The starting design was an antibody Fv set against a bacterial dinitrogenase iron-molybdenum cofactor biosynthesis domain-containing protein. Every structure and binding outcome here came from prediction, not measurement.

Target sequence: MKIVIISKAEYVAPRFDLATEVTIYSVISGRTKGEPRTVLLPGPSGDDLCGLILKEDANMIVCGGIEEEHYQYLVWKKIKVVDRVIGKTADVLSLALAGNLQAGAIVRGEVDGGSEK

Starting Fv, numbered sequentially along each chain: VH: DVQLQESGPSLVKPSQTLSLTCSVTGDSVDSNYWSWIRKFPGNRLEYMGFVNDIGMIFYNPSLKSRISITRDTSKNQYYLDLNSVTTEDTATYYCANQNSPYWGQGTLVTVSA VL: DIVLTQSPATLSVTPGNSVSLSCRASQSVSIYLHWYQQKSHESPRLLIKYASTRLSGIPSRFSGSGSGTDFTLSINSVETEDFGMYFCQQVRDVPYTFGGGTKLEIK

The two are predicted to dock like this:
């Protein structure tokens, strides 16, 4: 199973249509298998990004803002889209694996458990 | 309202497969996350695993690959199979909708010769 | 696996008094902690989700607080219907884990 995060460095990219980077995670039984793979596009293109997502056989994507046209296309292709997500890719992935990532999530980093943030 | 009901045998012999059914009403097993949890004698709860809307599966490694969770969307049911049971698998088994108030009533399964 | 340690193991209380139950995680779970009540021969009942969000139909005398590693379930003015087992569960990371429970019993 593959989860694709539309990324910008260590964060979820704010805009799907402006993103040039994806991070691809292979997942088995709630854990990532091997190292994540980063794939770069030569420039921003929502259509090219959808093509890449399909080529990678993604089951689920996580992204920031996405235009309705691309959202509906990916859903029509049976890809789960969790959009409007803000946070670091590591934390976002962990919540996705735990079944606690919903569209619109603002994911806080893990700092000093229960103290200064 | 979502309702869940466990069904299956109450007695299973060691080395056999424990098979349980969860019947769901008020939501589709094709949506959200659907879990199996068990409670041992002595009040210890163990999360066994889930299946979700895109077919993602998690199995607790403590079950050492003895577990299988499957679903049948036409019957709106999901299933637990636990292979090669021992007396240590004696517990009350619950099906539950993850992160929500919806749990089944639980079914006691005794593993005994 | 994330270990949840509940204390005390048993808490005896006279109805009308207030109590606090502790749950400590071996590593941060942020706000991803639930509280359950389980009475004899019943299914667990979700009281509080995500550390502090009380479920609809749960009496206002129940409240949850904390984040990270230290969490508290508070029950103001305990009623006789409140005795039973209380469990915390973390849902930050798989496998989800439960605390060992606190038995709330009438004094």
């Amino acid at each position: 199973m593959k989860i694709v995060i539309i990324s910008k460095a260590e964060y979820v990219a704010p805009r799907f249509d402006l993103a040039t980077e994806v991070t691809i995670y292979s997942v088995i039984s709630g854990r990532t298998k091997g190292e994540p793979r980063t794939v770069l596009l030569p420039g921003p293109s929502g259509d090219d990004l959808c093509g890449l997502i399909l080529k990678e056989d993604a089951n689920m994507i996580v992204c920031g803002g996405i235009e309705e046209e691309h959202y509906q296309y990916l859903v029509w292709k049976k890809i789960k889209v969790v959009d409007r997500v803000i946070g670091k890719t590591a934390d976002v992935l962990s919540l996705a694996l735990a079944g606690n990532l919903q569209a619109g999530a603002i994911v806080r980093g893990e700092v000093d458990g229960g103290s200064e943030k | 309202d979502v309702q869940l009901q466990e069904s299956g045998p109450s007695l299973v012999k060691p080395s056999q497969t424990l098979s349980l059914t969860c019947s769901v009403t008020g939501d589709s097993v094709d949506s959200n996350y659907w879990s199996w949890i068990r409670k041992f004698p002595g009040n210890r709860l163990e999360y066994m695993g889930f299946v979700n809307d895109i077919g993602m599966i998690f199995y607790n490694p403590s079950l050492k690959s003895r577990i299988s969770i499957t679903r049948d969307t036409s019957k709106n049911q999901y299933y637990l199979d636990l292979n090669s049971v021992t007396t240590e698998d004696t517990a009350t088994y619950y099906c539950a909708n993850q992160n929500s108030p919806y749990w089944g009533q639980g079914t006691l399964v005794t593993v005994s010769a | 696996d994330i270990v949840l340690t509940q204390s005390p193991a048993t808490l005896s209380v006279t109805p009308g008094n207030s109590v606090s139950l502790s749950c400590r995680a071996s590593q941060s779970v942020s706000i991803y902690l639930h509280w359950y009540q389980q009475k004899s021969h019943e299914s667990p009942r979700l009281l509080i989700k995500y550390a502090s969000t009380r479920l609809s139909g749960i009496p206002s005398r129940f409240s949850g607080s904390g984040s990270g590693t230290d969490f508290t379930l508070s029950i103001n003015s305990v009623e006789t219907e409140d005795f039973g087992m209380y469990f915390c569960q973390q849902v930050r990371d798989v496998p989800y884990t439960f605390g060992g429970g606190t038995k709330l019993e009438i004094k």

The Fv sat over the end of a target helix and the loop following it. Heavy-chain N99, light-chain Y50 and the backbone of light-chain V91 hydrogen-bonded to target N100, while heavy-chain Y33 and light-chain Y32 and Y96 lay against target G99, L95 and A98, respectively. On one flank, heavy-chain I54 met a patch around target M60, and heavy-chain D53 paired with target K80. Each mutant was made from, and compared with, the best design so far, called the parent.

Heavy-chain I54->Y + light-chain R92->K changed both flanks. The isoleucine had touched target M1, N59, M60 and K80; the arginine had salt-bridged target D91 and E110 and contacted S94 and L95. The mutant ranked far lower. It could not be placed reliably, so no contacts explained the loss.

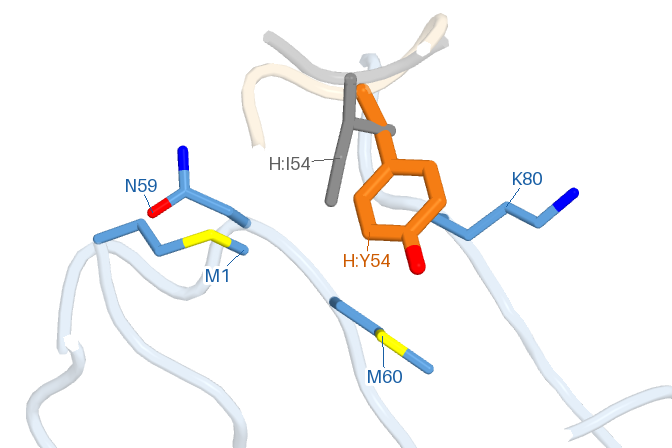
Heavy-chain I54->Y, old side chain gray and new orange, with target M1, N59, M60 and K80 in blue. The close-ups each come from a single predicted structure, whose polar contacts are dashed; a bond that most other predictions lack is treated as absent in the text.

Heavy-chain I54->Y + Q98->L paired the same swap with one in CDR-H3, where the glutamine had grazed target A98 and G99. This mutant was predicted to bind better and became the parent. The tyrosine packed against target M1, M60 and K80 and made a backbone hydrogen bond to N59. The leucine remained marginal to the interface, and heavy-chain D53 lost its salt bridge. This comparison alone could credit neither swap.

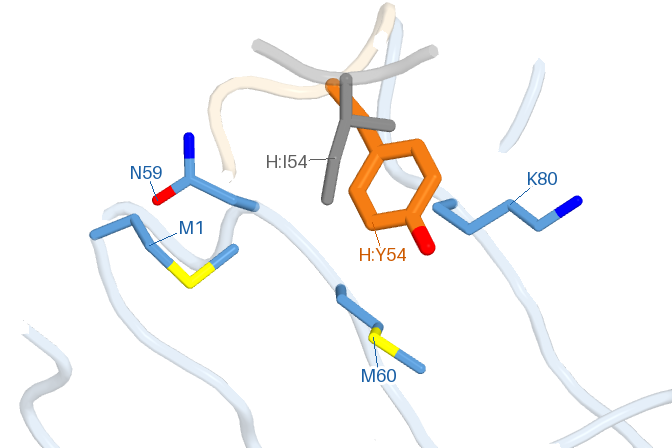
Heavy-chain I54->Y beside target M1, N59, M60 and K80.

Light-chain R92->K, now alone, replaced an arginine that hydrogen-bonded to target S94 in this parent. The rank was essentially unchanged. Lysine formed a salt bridge with target E110, suggesting that either positive side chain could serve. This mutant differed from the first only by heavy-chain Q98->L, so the leucine apparently helped in that background, although its sparse contacts did not show how.

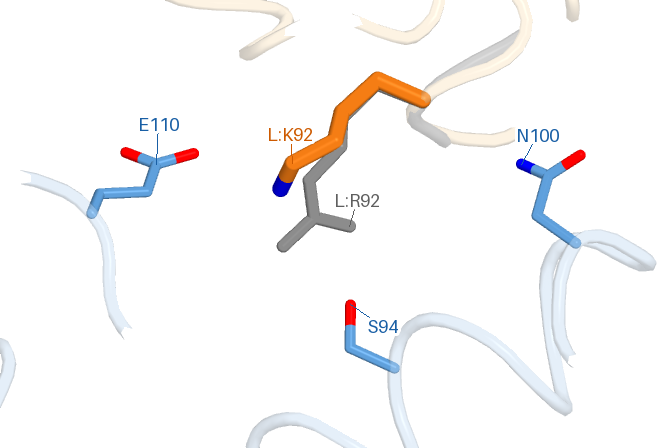
Light-chain R92->K with target S94, N100 and E110.

Heavy-chain Y54->W enlarged the ring lying on target M1, M60 and K80. Predicted binding stayed about level, and the tyrosine was kept. Tryptophan covered the same residues plus target I3 and N59. The methionines and the lysine's aliphatic stem probably offered a surface broad enough for either aromatic.

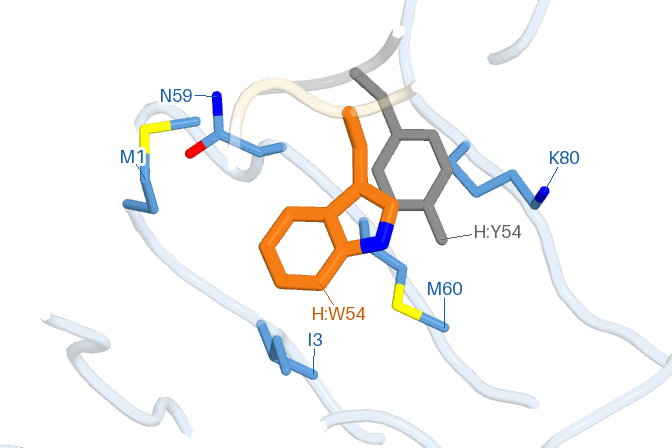
Heavy-chain Y54->W among target M1, I3, N59, M60 and K80.

Heavy-chain Y54->N put a small polar amide on that same patch. A large predicted loss followed. Asparagine packed only against target K80, which suggested that covering the methionines with a nonpolar surface mattered.

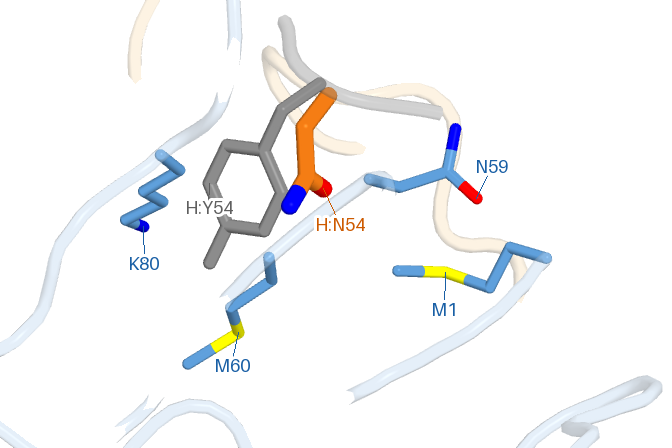
Heavy-chain Y54->N with target M1, N59, M60 and K80.

Heavy-chain N99->S shortened a CDR-H3 side chain that hydrogen-bonded to target N100. The mutant was predicted to bind far worse. No dependable binding geometry emerged; serine may have been too short to replace the amide's bond.

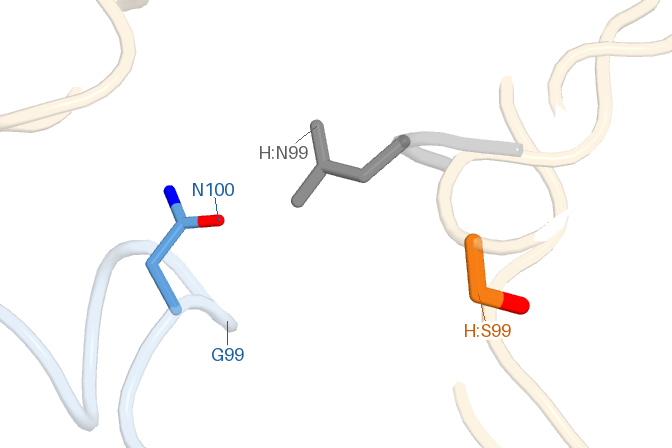
Heavy-chain N99->S near target G99 and N100.

Heavy-chain G55->I + L98->Y added bulk at a glycine that brushed target M1 and a leucine that brushed target A98 and G99. The pair ranked far below the parent. Its placement was uncertain, and crowding or altered loop shape at either site could have been responsible.

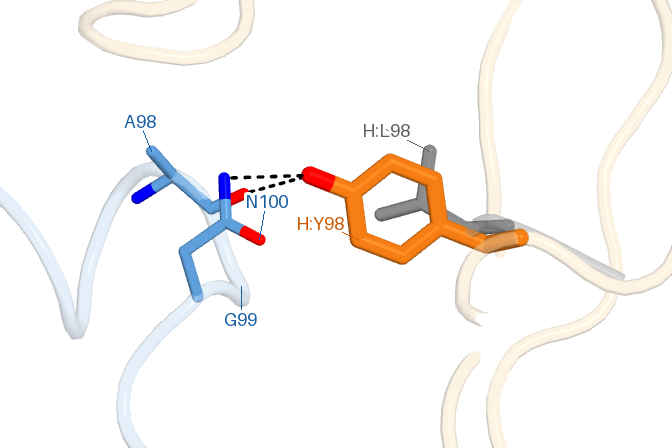
Heavy-chain L98->Y with target A98, G99 and N100.

Heavy-chain Y54->I + L98->G restored isoleucine on the methionine patch and removed the side chain near target A98 and G99. The predicted loss was large. Isoleucine still met target M1, M60 and K80 but lacked the bond to N59, while glycine made no lasting contact. Glycine may have loosened CDR-H3, but the two effects were not separated.

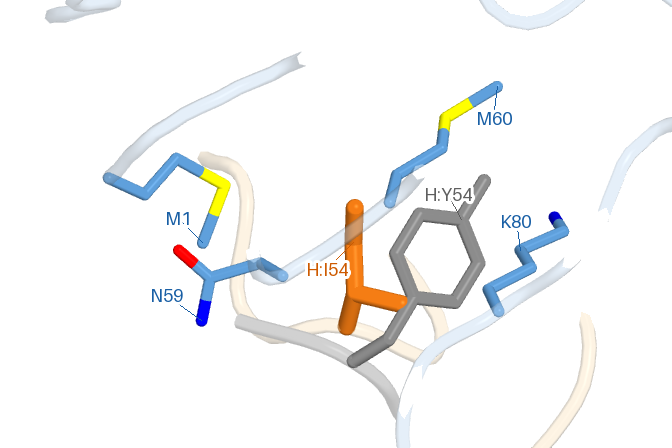
Heavy-chain Y54->I against target M1, N59, M60 and K80.

Light-chain S28->K placed a charge where serine had skimmed target E110. It made no clear difference to the rank and was not kept. Lysine only grazed target D112, probably staying too exposed to form a stable salt bridge.

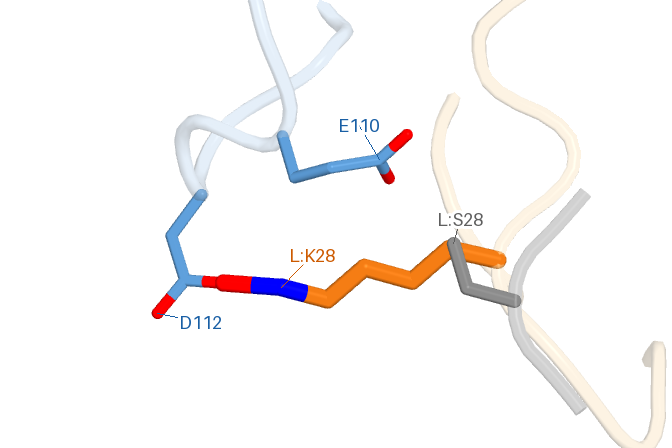
Light-chain S28->K near target E110 and D112.

Light-chain V94->Q replaced a CDR-L3 valine that rested on target G30 and bonded through its backbone to target R31. Predicted binding fell sharply. Glutamine gave up both contacts, instead packing against target A98 and hydrogen-bonding to its backbone. The longer side chain probably fitted poorly beside the glycine-containing loop.

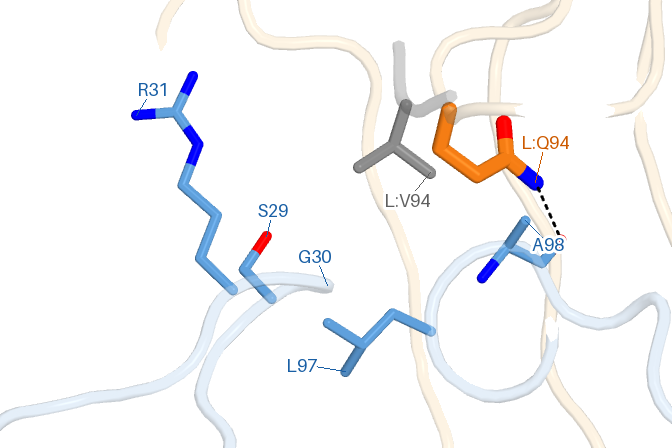
Light-chain V94->Q with target S29, G30, R31, L97 and A98.

Light-chain V94->W put a large ring at the same spot beside target G30 and R31. It ranked far lower. Tryptophan lay against target A98, the Fv shifted, and heavy-chain Y33 and Y59 lost their contacts with target G99 and S29, respectively. Both a polar and an aromatic replacement had now lost ground, pointing to limited room.

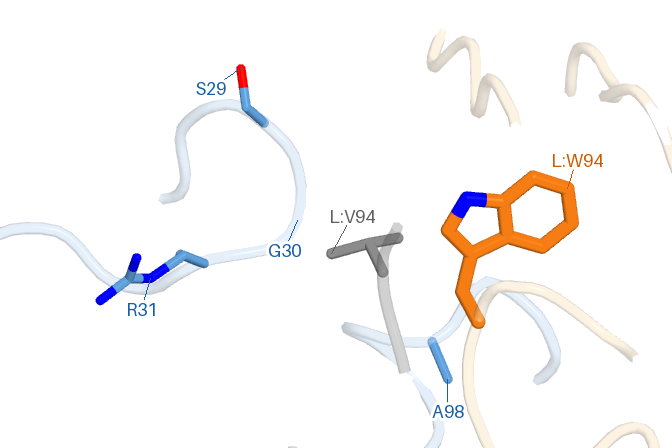
Light-chain V94->W with target S29, G30, R31 and A98.

Heavy-chain Y54->M + G55->Y changed the ring on the methionine patch and the adjacent glycine, which lightly touched target M1. This mutant was predicted to bind worse. Methionine retained the packing but not the bond to target N59, and the new tyrosine found no steady partner. Either a more flexible side chain or the loss of glycine's backbone freedom could have contributed.

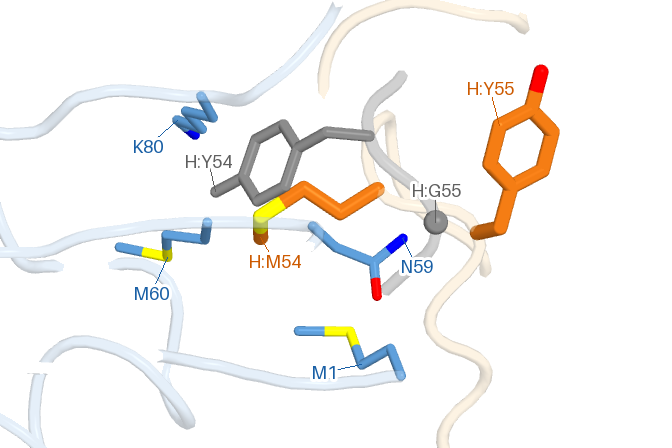
Heavy-chain Y54->M + G55->Y with target M1, N59, M60 and K80.

Heavy-chain F58->S + L98->P altered residues in glancing contact with the target, the first at S29 and G30, the second at A98 and G99. The result was a large predicted loss. The complex was not modelled with confidence; proline may have distorted CDR-H3, or removing the phenyl ring may have weakened local packing.

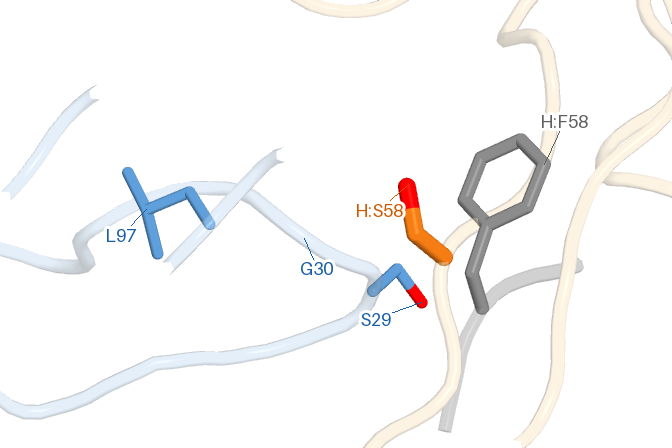
Heavy-chain F58->S near target S29, G30 and L97.

Light-chain Y50->I exchanged a tyrosine hydrogen-bonded to target N100 for an aliphatic residue. The mutant ranked lower. Isoleucine scarcely reached that asparagine, and light-chain R92 and Y96 lost their bonds to target S94 and A98. New bonds from heavy-chain Y33 to the target backbone at A96 and L97 apparently did not compensate.

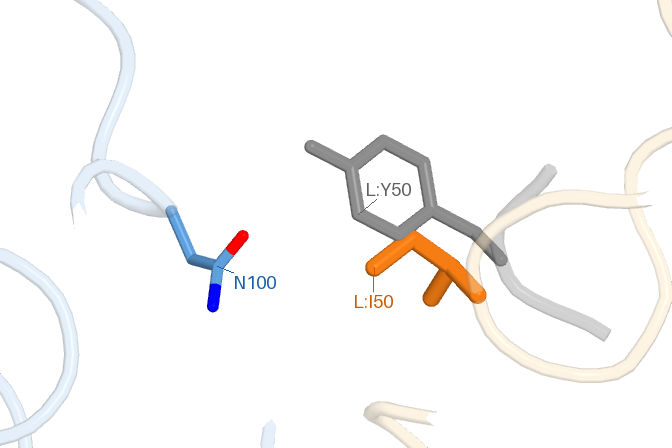
Light-chain Y50->I beside target N100.

Heavy-chain N32->A trimmed a CDR-H1 residue that had no persistent target contact. It brought a predicted gain, and this mutant became the parent. Alanine also stayed off the target, but heavy-chain S31 gained a hydrogen bond to target K80, and heavy-chain N99 gained one to the backbone of target G99. The benefit was probably indirect, through the way neighboring loops settled.

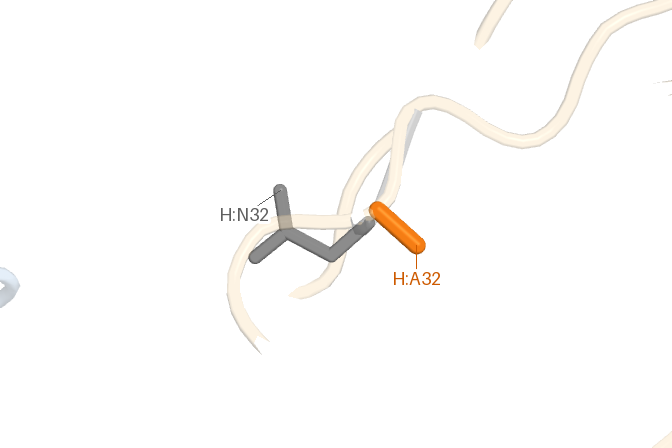
Heavy-chain N32->A, with no target residue near enough to draw.

Light-chain V94->Y replaced the valine that still met target G30 and R31 in the new parent. The mutant was predicted to bind far worse. Tyrosine kept the backbone bond to target R31 but lost the packing on G30, again suggesting that the site needed a compact side chain.

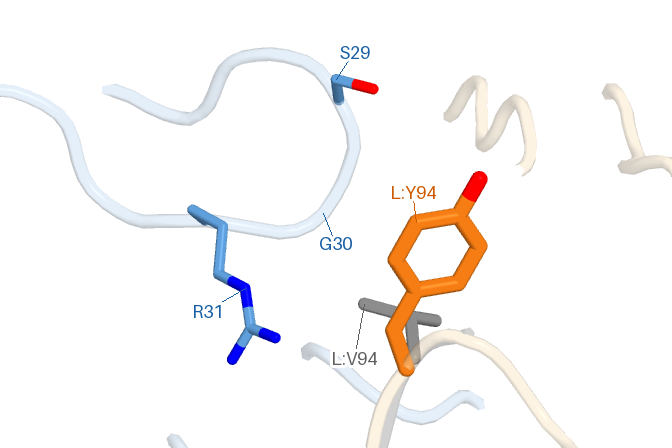
Light-chain V94->Y with target S29, G30 and R31.

Heavy-chain L98->I + light-chain V91->S changed the leucine bordering target A98 and G99 and a valine whose backbone bonded to target N100. Its rank dropped steeply. Serine added a hydrogen bond to target N100, but light-chain Y50 lost its own, and isoleucine made no stable contact. Heavy-chain Y54 also lost its bond to target N59, and light-chain D93 its salt bridge to target R31. Either swap could have disturbed the packing that supported these loops.

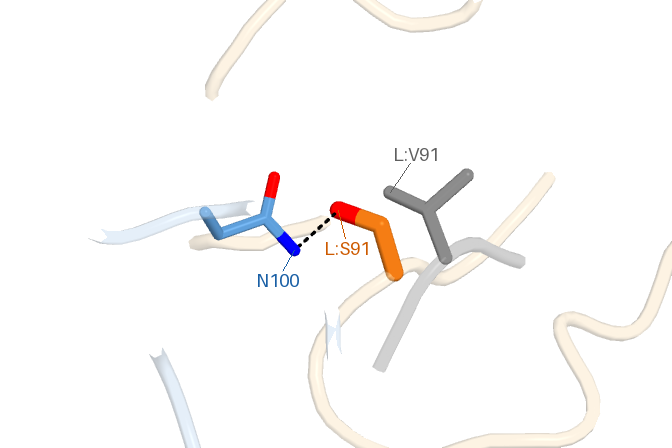
Light-chain V91->S beside target N100.

The best design overall carried heavy-chain N32->A + I54->Y + Q98->L. It ranked far above the starting design, with a confidently modelled interface.

Final Fv: VH: DVQLQESGPSLVKPSQTLSLTCSVTGDSVDSAYWSWIRKFPGNRLEYMGFVNDYGMIFYNPSLKSRISITRDTSKNQYYLDLNSVTTEDTATYYCANLNSPYWGQGTLVTVSA VL: DIVLTQSPATLSVTPGNSVSLSCRASQSVSIYLHWYQQKSHESPRLLIKYASTRLSGIPSRFSGSGSGTDFTLSINSVETEDFGMYFCQQVRDVPYTFGGGTKLEIK

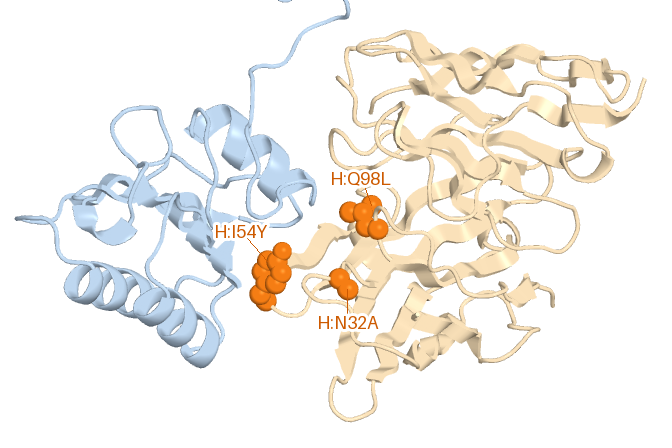
The whole final complex, with the target pale blue, the binder pale orange and side chains differing from the start as orange spheres.

For this target, the predictions favored hydrogen bonds converging on target N100 from an amide at heavy-chain 99, a tyrosine at light-chain 50 and the backbone of light-chain V91, with other tyrosines covering target L95, A98 and G99. They favored a large aromatic at heavy-chain 54 over target M60 and K80, and a compact valine at light-chain 94 against target G30. Light-chain 92 accepted arginine or lysine near target E110. Alanine at heavy-chain 32 and leucine at heavy-chain 98 were preferred despite little direct contact, probably as loop support.

The predictions argued against a small polar residue at heavy-chain 54, larger residues at light-chain 94, and removing side chains bonded to target N100. Every paired swap that replaced heavy-chain G55 or L98 also ranked lower, although individual blame remained uncertain, and a peripheral charge at light-chain 28 brought no predicted gain.